Mutations in a 91-residue minibinder against an FMN reductase-like protein

The target is the NADPH-dependent FMN reductase-like domain-containing protein from Halteria grandinella.

Target sequence: MVESGKKFNVVAISGSLRAASTNTVLLQLAKELGKDKLNIEILDIKGVPLYDGDIEAAGIPEQVKTIAAKIAAADGLYLATPEHNYTISAALKNIIDWVTRVQPNPLSKKPIAIATAAAGGAGGARAQYDLRKILVFSQSHVLPSNEVQIGANYLKFGQAGEFTDEAGKQALQGQVDAFAEYIAFVQKGYGQ
Starting binder sequence: LKLSKEELKEIGEKAAEILEDIDEDTADYLRNLINNGEDSPTFEEKVLAQAKFAAMMGANAKGITDIDFSIFDGPEPNVDEIVAVLDRLLQ

Modelled complex:
């Protein structure tokens, strides 16, 4: 049970670079649905170069350092990704690769929620389980319940870009609520 | 199919082009569908549904309010009407 009046600070990253993409809209909806319990800041990862050891040796890009610092300071991380070639987007994988070069690793012990929207009927499920595997390396705490996978996304957004799937909205509300409880659970587990 | 595979691929390509700057992920899915999925029993349904989505998003991005999106849903889709809408949105 989350204590009354406490809001957790959460950063969110969409693996889709466009503001109007359905995965970014999904995170915007999560922000609205969770506004009583979570303060969600959606980060922009556009412009981050492909991870390259020569770039790192010349200095970790300032955008990467800023993103890593925001993740480190946040109580939780909310990730959304399209499913590209049965896994997460290159953009999302790239930012994960970059932030783990910043010491200490900001993903270590971080509570994480994952939601996906995809055109395929599985709603990005394959991408989600690959993302869970990727995050094992960083020892992140990925929410093990309330999975949100929005399939056939092109049927579920209206002309103004609004999300129109009431069952999907209820699932996302449930995930946001569960994530707030999960953050508190993980913090208590570390004596926080 | 009520439209030929060639007509559906033309519709799909134009729709994917509209989507590139709006929802790149759906654009990629649609291109894969038209290149590799033409023998699927739901090919026409999916191409037309995604073309409707592209038209709605493209119209919204341009502030265009006079498009009849039902032209994508009818039992007798008219390729010339659909292409005209998509071409307008690509300009």
């Amino acid at each position: 049970m989350v204590e009354s009046g406490k809001k957790f600070n959460v950063v969110a990253i969409s693996g889709s670079l466009r503001a109007a993409s359905t995965n970014t809209v999904l995170l915007q909806l999560a922000k609205e649905l969770g506004k009583d319990k979570l303060n969600i800041e959606i980060l922009d990862i556009k412009g981050v170069p492909l991870y390259d050891g020569d770039i790192e040796a010349a200095g970790i890009p300032e955008q990467v350092k800023t993103i890593a610092a925001k993740i480190a300071a946040a109580d939780g991380l909310y990730l959304a990704t399209p499913e590209h070639n049965y896994t997460i987007s290159a953009a999302l994988k790239n930012i994960i690769d970059w932030v783990t070069r910043v010491q200490p690793n900001p993903l270590s012990k971080k509570p994480i929620a994952i939601a996906t929207a995809a055109a395929g009927g599985a709603g990005g499920a394959r991408a989600q389980y690959d993302l869970r595997k990727i995050l094992v390396f960083s020892q992140s705490h990925v929410l093990p319940s309330n999975e949100v996978q929005i399939g056939a996304n092109y049927l579920k957004f209206g002309q103004a870009g609004e999300f129109t799937d009431e069952a999907g909205k209820q699932a996302l509300q449930g995930q946001v609520d569960a994530f707030a409880e999960y953050i508190a659970f993980v913090q208590k587990g570390y004596g926080q | 199919l009520k439209l030929s595979k060639e007509e559906l691929k033309e519709i799909g390509e134009k729709a994917a082009e509209i989507l590139e700057d709006i929802d790149e992920d759906t654009a990629d899915y649609l291109r894969n569908l038209i290149n590799n999925g033409e023998d699927s029993p739901t090919f026409e349904e999916k191409v037309l549904a995604q073309a409707k989505f592209a038209a709605m998003m493209g119209a919204n991005a341009k502030g265009i309010t006079d498009i009849d999106f039902s032209i994508f849903d009818g039992p007798e889709p008219n390729v010339d009407e659909i292409v005209a809408v998509l071409d307008r949105l690509l300009q």

Every structure and every change in binding described here was computed, not measured.

1. The first mutant is D23→L/Y29→R/A49→W, made on the starting design. The binder's D23, in a loop, sits against the target's S21. Y29, on helix 2, covers the target's A119 and G120, and A49, on helix 3, rests on its Y154. With D23→L/Y29→R/A49→W in place, binding is predicted to fall. None of the three new side chains gets a reliable modelled position, so the contacts can't say which one does the harm. Swapping a small alanine for a bulky tryptophan may be part of it. The starting design remains the running best.

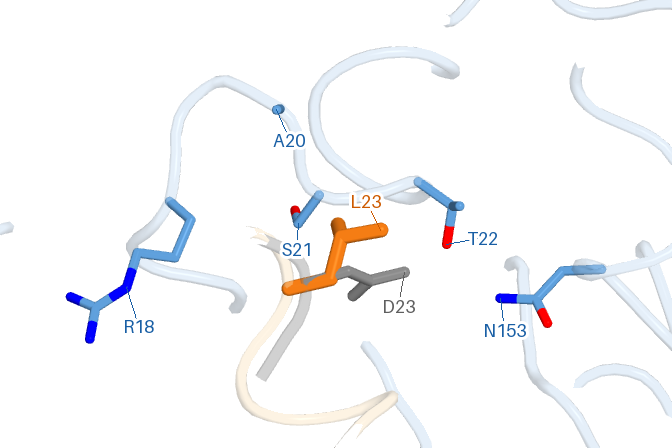
Close-up of D23→L laid onto the earlier design's pose, near target residues R18, A20, S21, T22 and N153; the old side chain is gray, the new one orange and the target's residues blue. Each close-up shows one of several predicted models, with close polar atoms joined by dashes; only those that persist from model to model count as bonds in the text.

2. Next comes D21→E/D25→E, which lengthens two acids by one carbon each. The binder's D21, on helix 1, forms a salt bridge with the target's R18, while D25, on helix 2, sits against its P82. Engagement of the target by the D21→E/D25→E variant is predicted to intensify. E21 keeps the salt bridge and adds a hydrogen bond from its own backbone to R18. E25 now lies against the target's A118 and A119 and hydrogen-bonds to the backbone of A119, and the neighboring binder residue E24 settles on R18. The extra reach of glutamate probably helps, though the pair was never split. Both mutations carry forward.

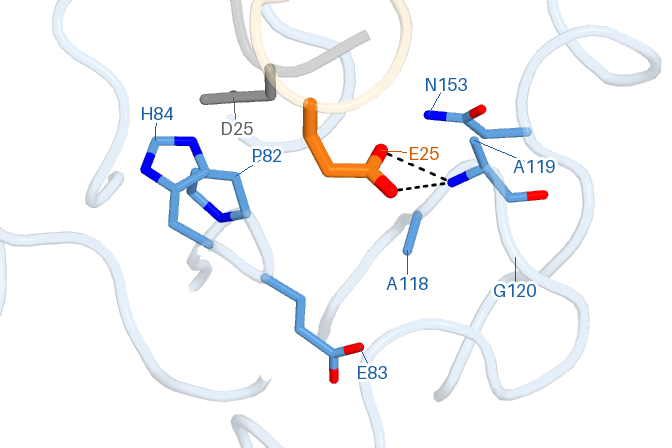
Close-up of D25→E, with target residues P82, E83, H84, A118, A119, G120 and N153.

3. This mutant is E21→D/N60→R. The binder's E21 holds R18 as just described, and N60, on helix 3, sits against the target's A160. Against the target, the E21→D/N60→R variant is predicted to perform worse than the running best. D21 keeps the salt bridge but loses the backbone hydrogen bond to R18. R60 actually gains contact, touching A160 and G161 and hydrogen-bonding to the backbone of A160. Shortening the acid may cost something, but the contacts don't settle it. Neither mutation is kept.

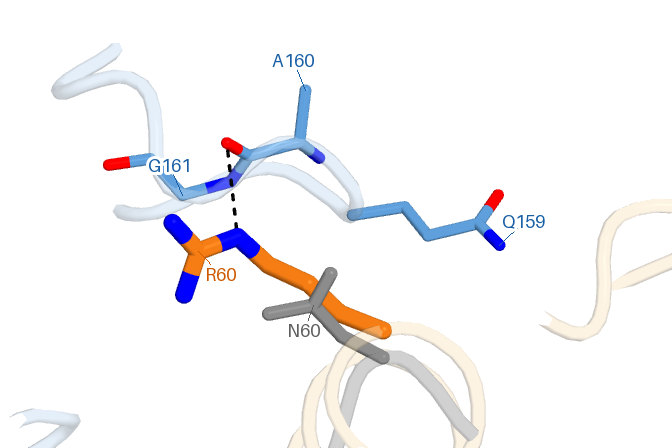
Close-up of N60→R, with target residues Q159, A160 and G161.

4. Here a single mutation, F53→L, is tested. The binder's F53, on helix 3, lies against the target's T22 and Y154. With F53→L in place, binding is predicted to fall steeply. The model gives no trustworthy position for L53, so there are no new contacts to read. Leucine is still greasy but has no aromatic ring, which suggests that the ring matters beside Y154. F53 stays.

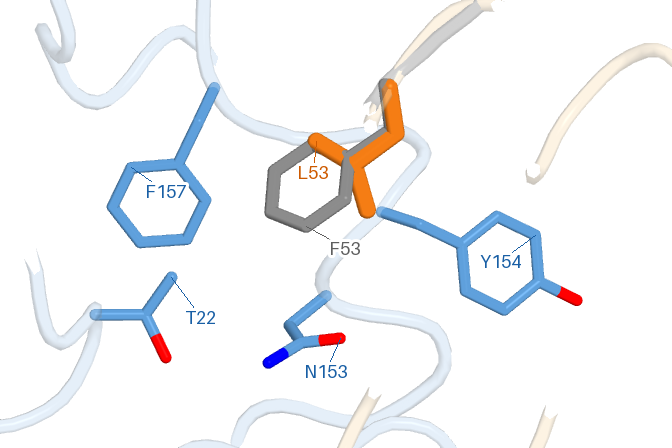
Close-up of F53→L laid onto the earlier design's pose, with target residues T22, N153, Y154 and F157.

5. Another single mutation, T26→V, comes next. The binder's T26, on helix 2, sits against the target's A119. Engagement of the target by the T26→V variant is predicted to wane. V26 only grazes A119 and N153. Valine is about the size of threonine but has no hydroxyl, so the likely problem is a looser fit at a partly polar spot. T26 stays.

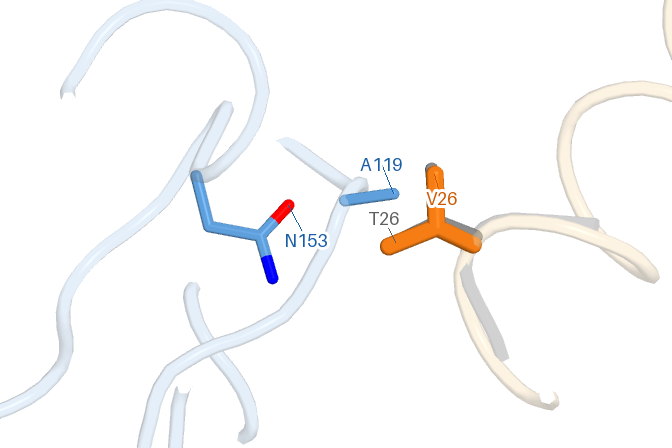
Close-up of T26→V, with target residues A119 and N153.

6. The mutant is T42→S/Q50→I/D73→E. Only one of these binder residues touches the target: Q50, on helix 3, which rests on Y154. T42 and D73 are in loops and make no steady contact. Against the target, the T42→S/Q50→I/D73→E variant is predicted to perform better than the running best. I50 still rests on Y154, S42 and E73 still touch nothing steadily, and the binder's E25 loses its packing against A119. A nonpolar side chain may simply suit the tyrosine ring better than a polar one, but the three mutations weren't separated. All three carry forward.

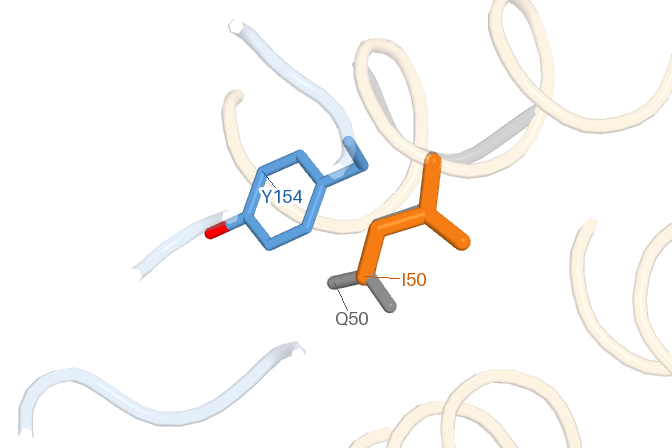
Close-up of Q50→I, with target residue Y154.

7. Now Y29→L/A49→Y/F53→Y. The binder's Y29 covers the target's A119 and G120, A49 rests on Y154, and F53 touches T22, Y154 and F157. With Y29→L/A49→Y/F53→Y in place, binding is predicted to drop by a wide margin. None of the new side chains is placed with confidence, so the damage can't be assigned. Losing the aromatic ring at position 29 is one plausible contributor. The running best is unchanged.

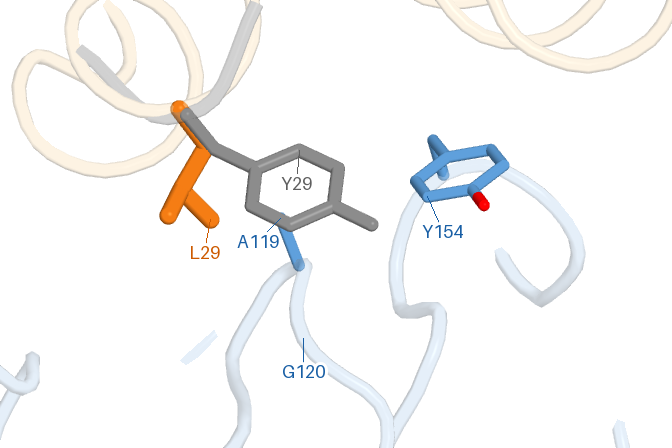
Close-up of Y29→L laid onto the earlier design's pose, with target residues A119, G120 and Y154.

8. The Y29→N/I50→N mutant puts asparagine at two positions. The binder's Y29 lies on the target's A119 and G120, and I50 lies on Y154. Engagement of the target by the Y29→N/I50→N variant is predicted to wane severely. Again, neither new residue has a dependable modelled position. Asparagine is small and polar, so it probably can't replace the nonpolar surface that both residues supplied. Neither mutation is kept.

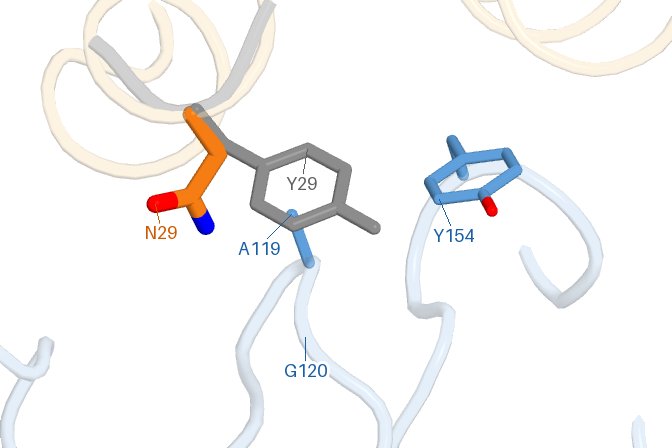
Close-up of Y29→N laid onto the earlier design's pose, with target residues A119, G120 and Y154.

9. This one is D23→K/E25→A. The binder's D23 hydrogen-bonds to the target's T22. E25 lies against H84 and A118 and hydrogen-bonds to the backbone of A119. Against the target, the D23→K/E25→A variant is predicted to perform far worse than the running best. K23 ends up against R18, and A25 touches only P82. The binder also loses the backbone hydrogen bond from E20 to R18 and the contact between E24 and R18. Putting a positive lysine beside a positive arginine is a likely penalty, though E25→A could be just as costly. Both are dropped.

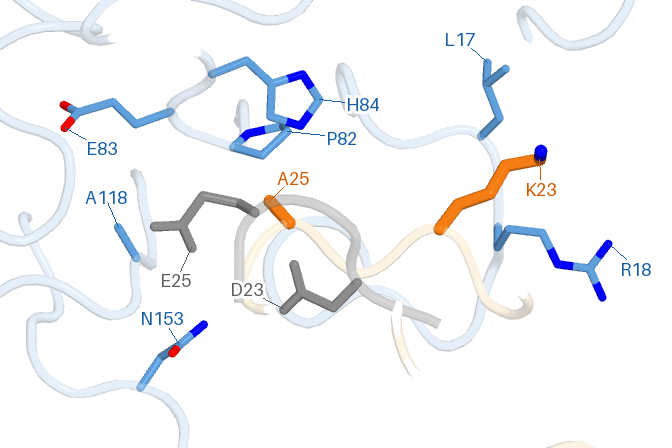
Close-up of E25→A and D23→K, with target residues L17, R18, P82, E83, H84, A118 and N153.

10. The next mutant is Y29→A/K46→I/M57→F. The binder's Y29 covers the target's A119 and G120. On helix 3, K46 just grazes Y154, and M57 sits against G161. With Y29→A/K46→I/M57→F in place, binding is predicted to fall heavily. A29 only brushes A119, I46 still grazes Y154, and F57 keeps G161 while adding F157. Nearby, E25 trades its bond to the backbone of A119 for one to the backbone of E83, and E24 leaves R18. Alanine is probably too small to fill tyrosine's place, and the extra contact from F57 doesn't make up for it. Nothing is carried forward.

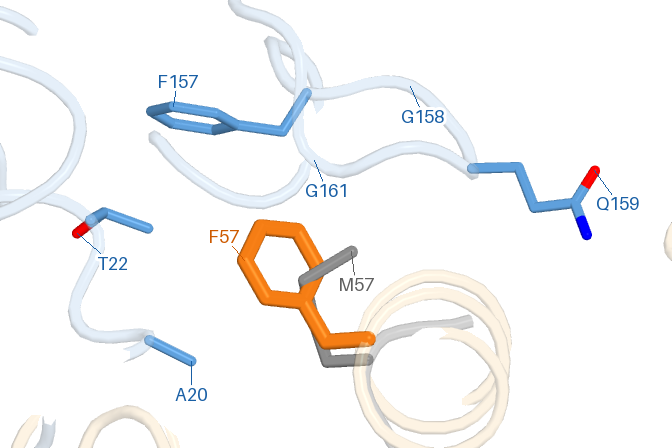
Close-up of M57→F, with target residues A20, T22, F157, G158, Q159 and G161.

11. E25→R is tested alone. The binder's E25 touches the target's H84 and A118 and hydrogen-bonds to the backbone of A119. Engagement of the target by the E25→R variant is predicted to wane drastically. R25 hydrogen-bonds to H84 and lies against it, but the bond to A119 is gone. E21 gains a backbone hydrogen bond to R18, while D23 loses T22 and E24 loses R18. Reversing the charge in a region that already has to accommodate the target's R18 is a likely cause. E25 stays.

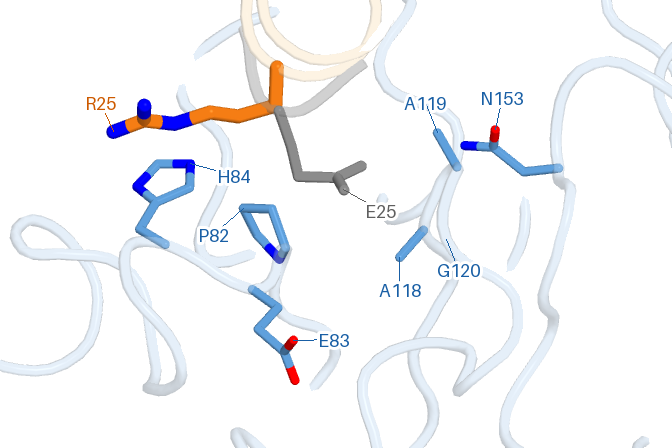
Close-up of E25→R, with target residues P82, E83, H84, A118, A119, G120 and N153.

12. The mutant is E20→D/E25→G/N60→W. The binder's E20, on helix 1, makes a backbone hydrogen bond to the target's R18. E25 has the contacts listed above, and N60 sits against A160. Against the target, the E20→D/E25→G/N60→W variant is predicted to perform far worse than the running best. The whole binder moves to a different pose, none of the three new residues holds a steady contact, and E24 loses R18. Glycine has no side chain to replace what E25 does, but the shift can't be pinned on one mutation. All three are dropped.

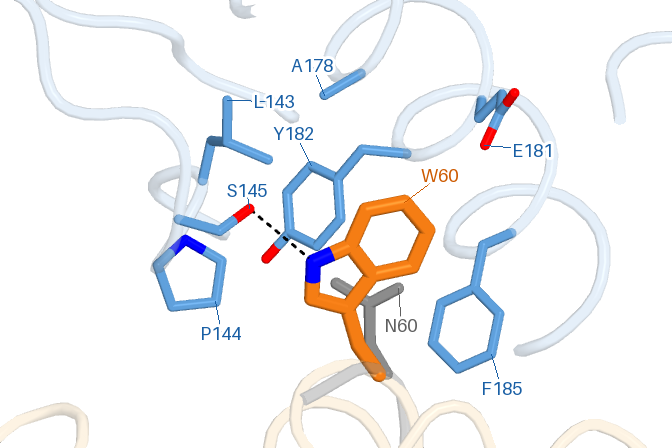
Close-up of N60→W, with the old binder laid onto the new pose and target residues L143, P144, S145, A178, E181, Y182 and F185.

13. Next is E25→Q/K46→V/M56→N. The binder's E25 again starts on H84, A118 and the backbone of A119. K46 grazes the target's Y154, and M56, on helix 3, sits against G158 and Q159. With E25→Q/K46→V/M56→N in place, binding is predicted to fall sharply. Q25 touches P82 and A118 and hydrogen-bonds to the backbones of E83 and A117. V46 sits more firmly on Y154, and N60 gains a bond to the backbone of Q159. N56, however, keeps only Q159, and M57 loses G161. Glutamine is nearly the same size as glutamate but uncharged, so the missing charge may matter; M56→N remains another suspect. The running best stands.

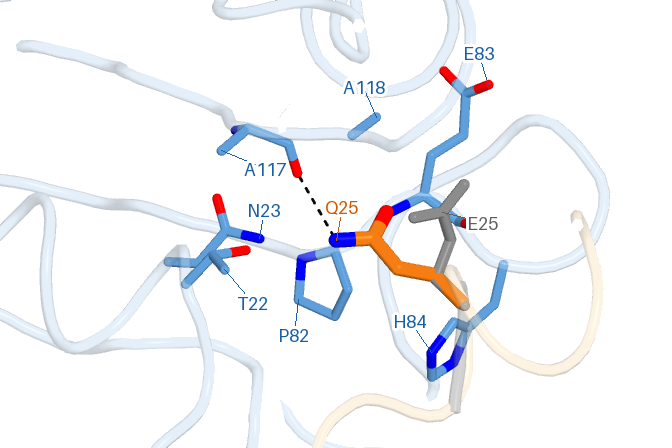
Close-up of E25→Q, with target residues T22, N23, P82, E83, H84, A117 and A118.

14. The E21→I/E24→D mutant changes two acids near the target's R18. In the running best, the binder's E21 only grazes R18, while E24, on helix 2, lies against it and forms a salt bridge. Engagement of the target by the E21→I/E24→D variant is predicted to persist essentially unchanged. I21 still grazes R18. D24 stays against R18 but hydrogen-bonds to H84 in place of the salt bridge. I22 gains a backbone-to-backbone bond with S21, and E20 loses its backbone bond to R18. The gains and losses may roughly cancel. With no clear gain, neither mutation is adopted.

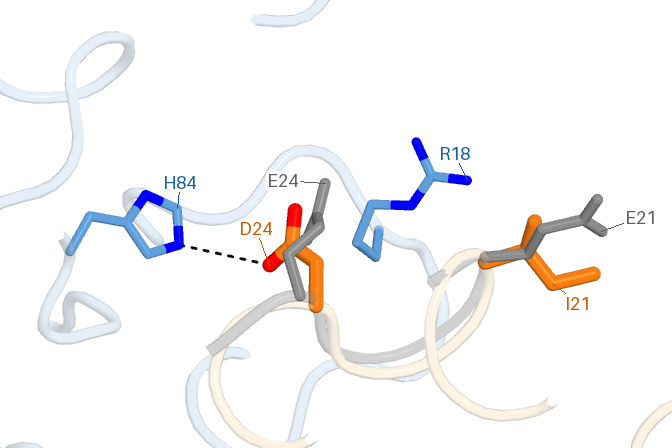
Close-up of E24→D and E21→I, with target residues R18 and H84.

15. This mutant is E21→D/T26→I/R31→L. The binder's E21 grazes the target's R18, T26 sits against A119, and R31, on helix 2, makes no steady contact. Against the target, the E21→D/T26→I/R31→L variant is predicted to perform about on par with the running best. D21 still grazes R18 and L31 still touches nothing steadily. I26 moves its contact to N153, while E25 picks up A119. Isoleucine's larger nonpolar side chain may make up for the lost hydroxyl. The running best doesn't change.

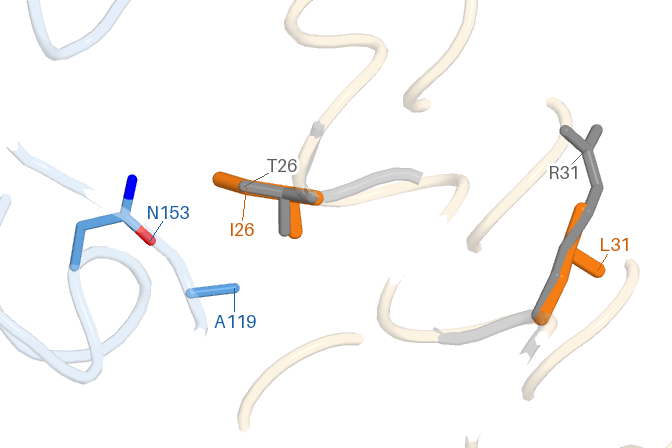
Close-up of T26→I and R31→L, with target residues A119 and N153.

16. D23→E is a single mutation in the loop between helices 1 and 2. The binder's D23 makes one hydrogen bond, to the target's T22. With D23→E in place, binding is predicted to rise. E23 hydrogen-bonds to both S21 and T22, including the backbone of T22, and also lies against S21. The acid is the same but longer, so added reach is the natural explanation. D23→E carries forward.

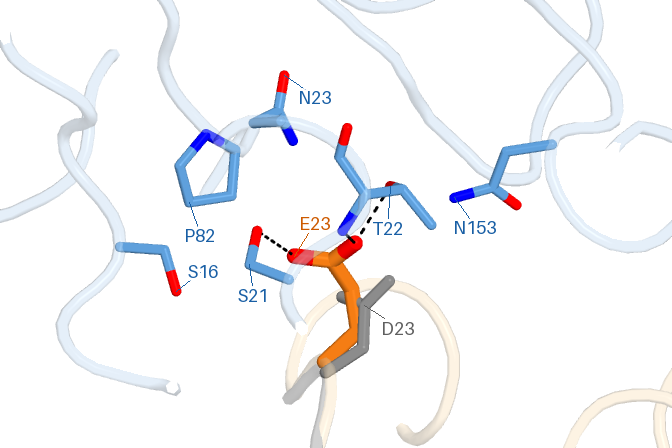
Close-up of D23→E, with target residues S16, S21, T22, N23, P82 and N153.

17. The E23→D/T26→I/F69→Y mutant includes the reverse of that change. The binder's E23 has the S21 and T22 contacts just described. T26 touches the target's A119 and hydrogen-bonds to N153, and F69, in a loop, sits against Q159. Engagement of the target by the E23→D/T26→I/F69→Y variant is predicted to wane. D23 is back to one hydrogen bond with T22, I26 touches only N153, and Y69 stays on Q159. The shorter acid at position 23 is a likely contributor, but the others aren't excluded. None is kept.

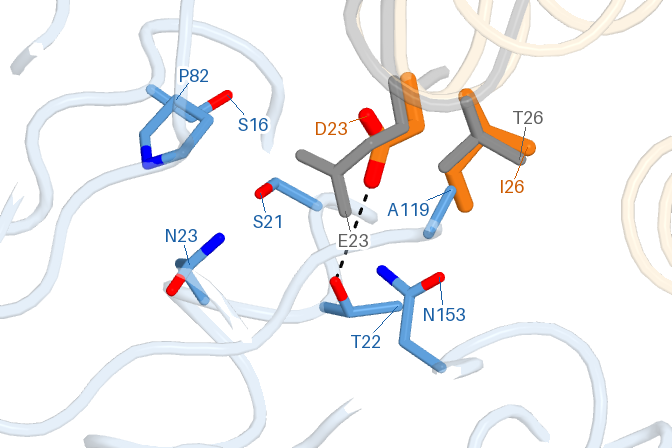
Close-up of E23→D and T26→I, with target residues S16, S21, T22, N23, P82, A119 and N153.

18. The mutant here is E23→T/I50→M. The binder's E23 holds the target's S21 and T22, and I50 rests on Y154. Against the target, the E23→T/I50→M variant is predicted to perform far worse than the running best. T23 makes no steady contact, while M50 still rests on Y154. Threonine is shorter than glutamate and uncharged, which probably explains the empty spot at position 23. Both mutations are dropped.

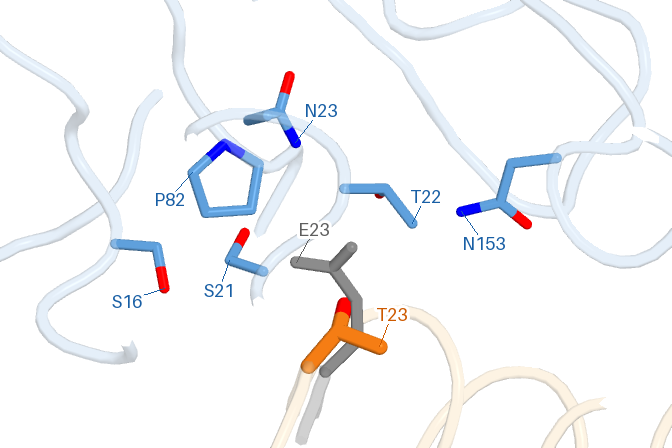
Close-up of E23→T, with target residues S16, S21, T22, N23, P82 and N153.

The overall best is therefore the D23→E mutant from paragraph 16. Relative to the starting design it carries D21→E, D23→E, D25→E, T42→S, Q50→I and D73→E, and it is predicted to bind far better.

Final binder sequence: LKLSKEELKEIGEKAAEILEEIEEETADYLRNLINNGEDSPSFEEKVLAIAKFAAMMGANAKGITDIDFSIFEGPEPNVDEIVAVLDRLLQ

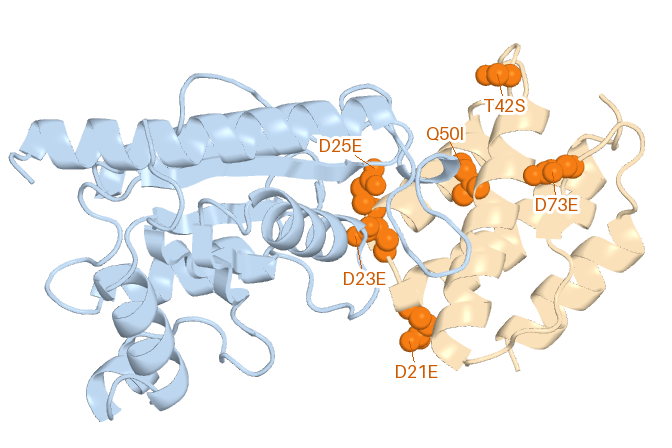
The whole final complex, with the target pale blue, the binder pale orange and the side chains that differ from the start shown as orange spheres.

So what does this target want from a binder? The predictions favor two kinds of surface.

The first is acidic, around the end of helix 1 and the start of helix 2. Position 23 wants a glutamate long enough to hold the target's S21 and T22; that is the best-isolated gain here. Position 25 also favors glutamate, bonded to the backbone of A119. Arginine alone is predicted to be very costly there, and alanine, glycine and glutamine all appear in mutants that lose badly. E24 pairs with R18. Position 21 looks more forgiving, since aspartate and isoleucine each turn up in a mutant that holds level.

The second is nonpolar. Keep phenylalanine at 53, against T22, Y154 and F157, because leucine alone is predicted to lose heavily. Keep tyrosine at 29, over A119 and G120: arginine, leucine, asparagine and alanine all sit in losing mutants, though never alone. Isoleucine at 50 suits Y154, with the caveat that it arrived with two other mutations. A small alanine at 49 looks safest, since both mutants with a large aromatic there lose.

Threonine at 26 is a sound default: valine alone is predicted to be worse, and isoleucine gives mixed results in combinations. M56, M57, N60 and F69 line the stretch from G158 to G161, but no mutation there was tested alone, so leaving them as they are is the cautious choice.

Above all, avoid positive charge near R18, short or uncharged replacements for the glutamates at 23 and 25, and small polar residues where the binder covers A119, G120 and Y154. And don't just count new contacts: several mutants gain some and are still predicted to bind worse.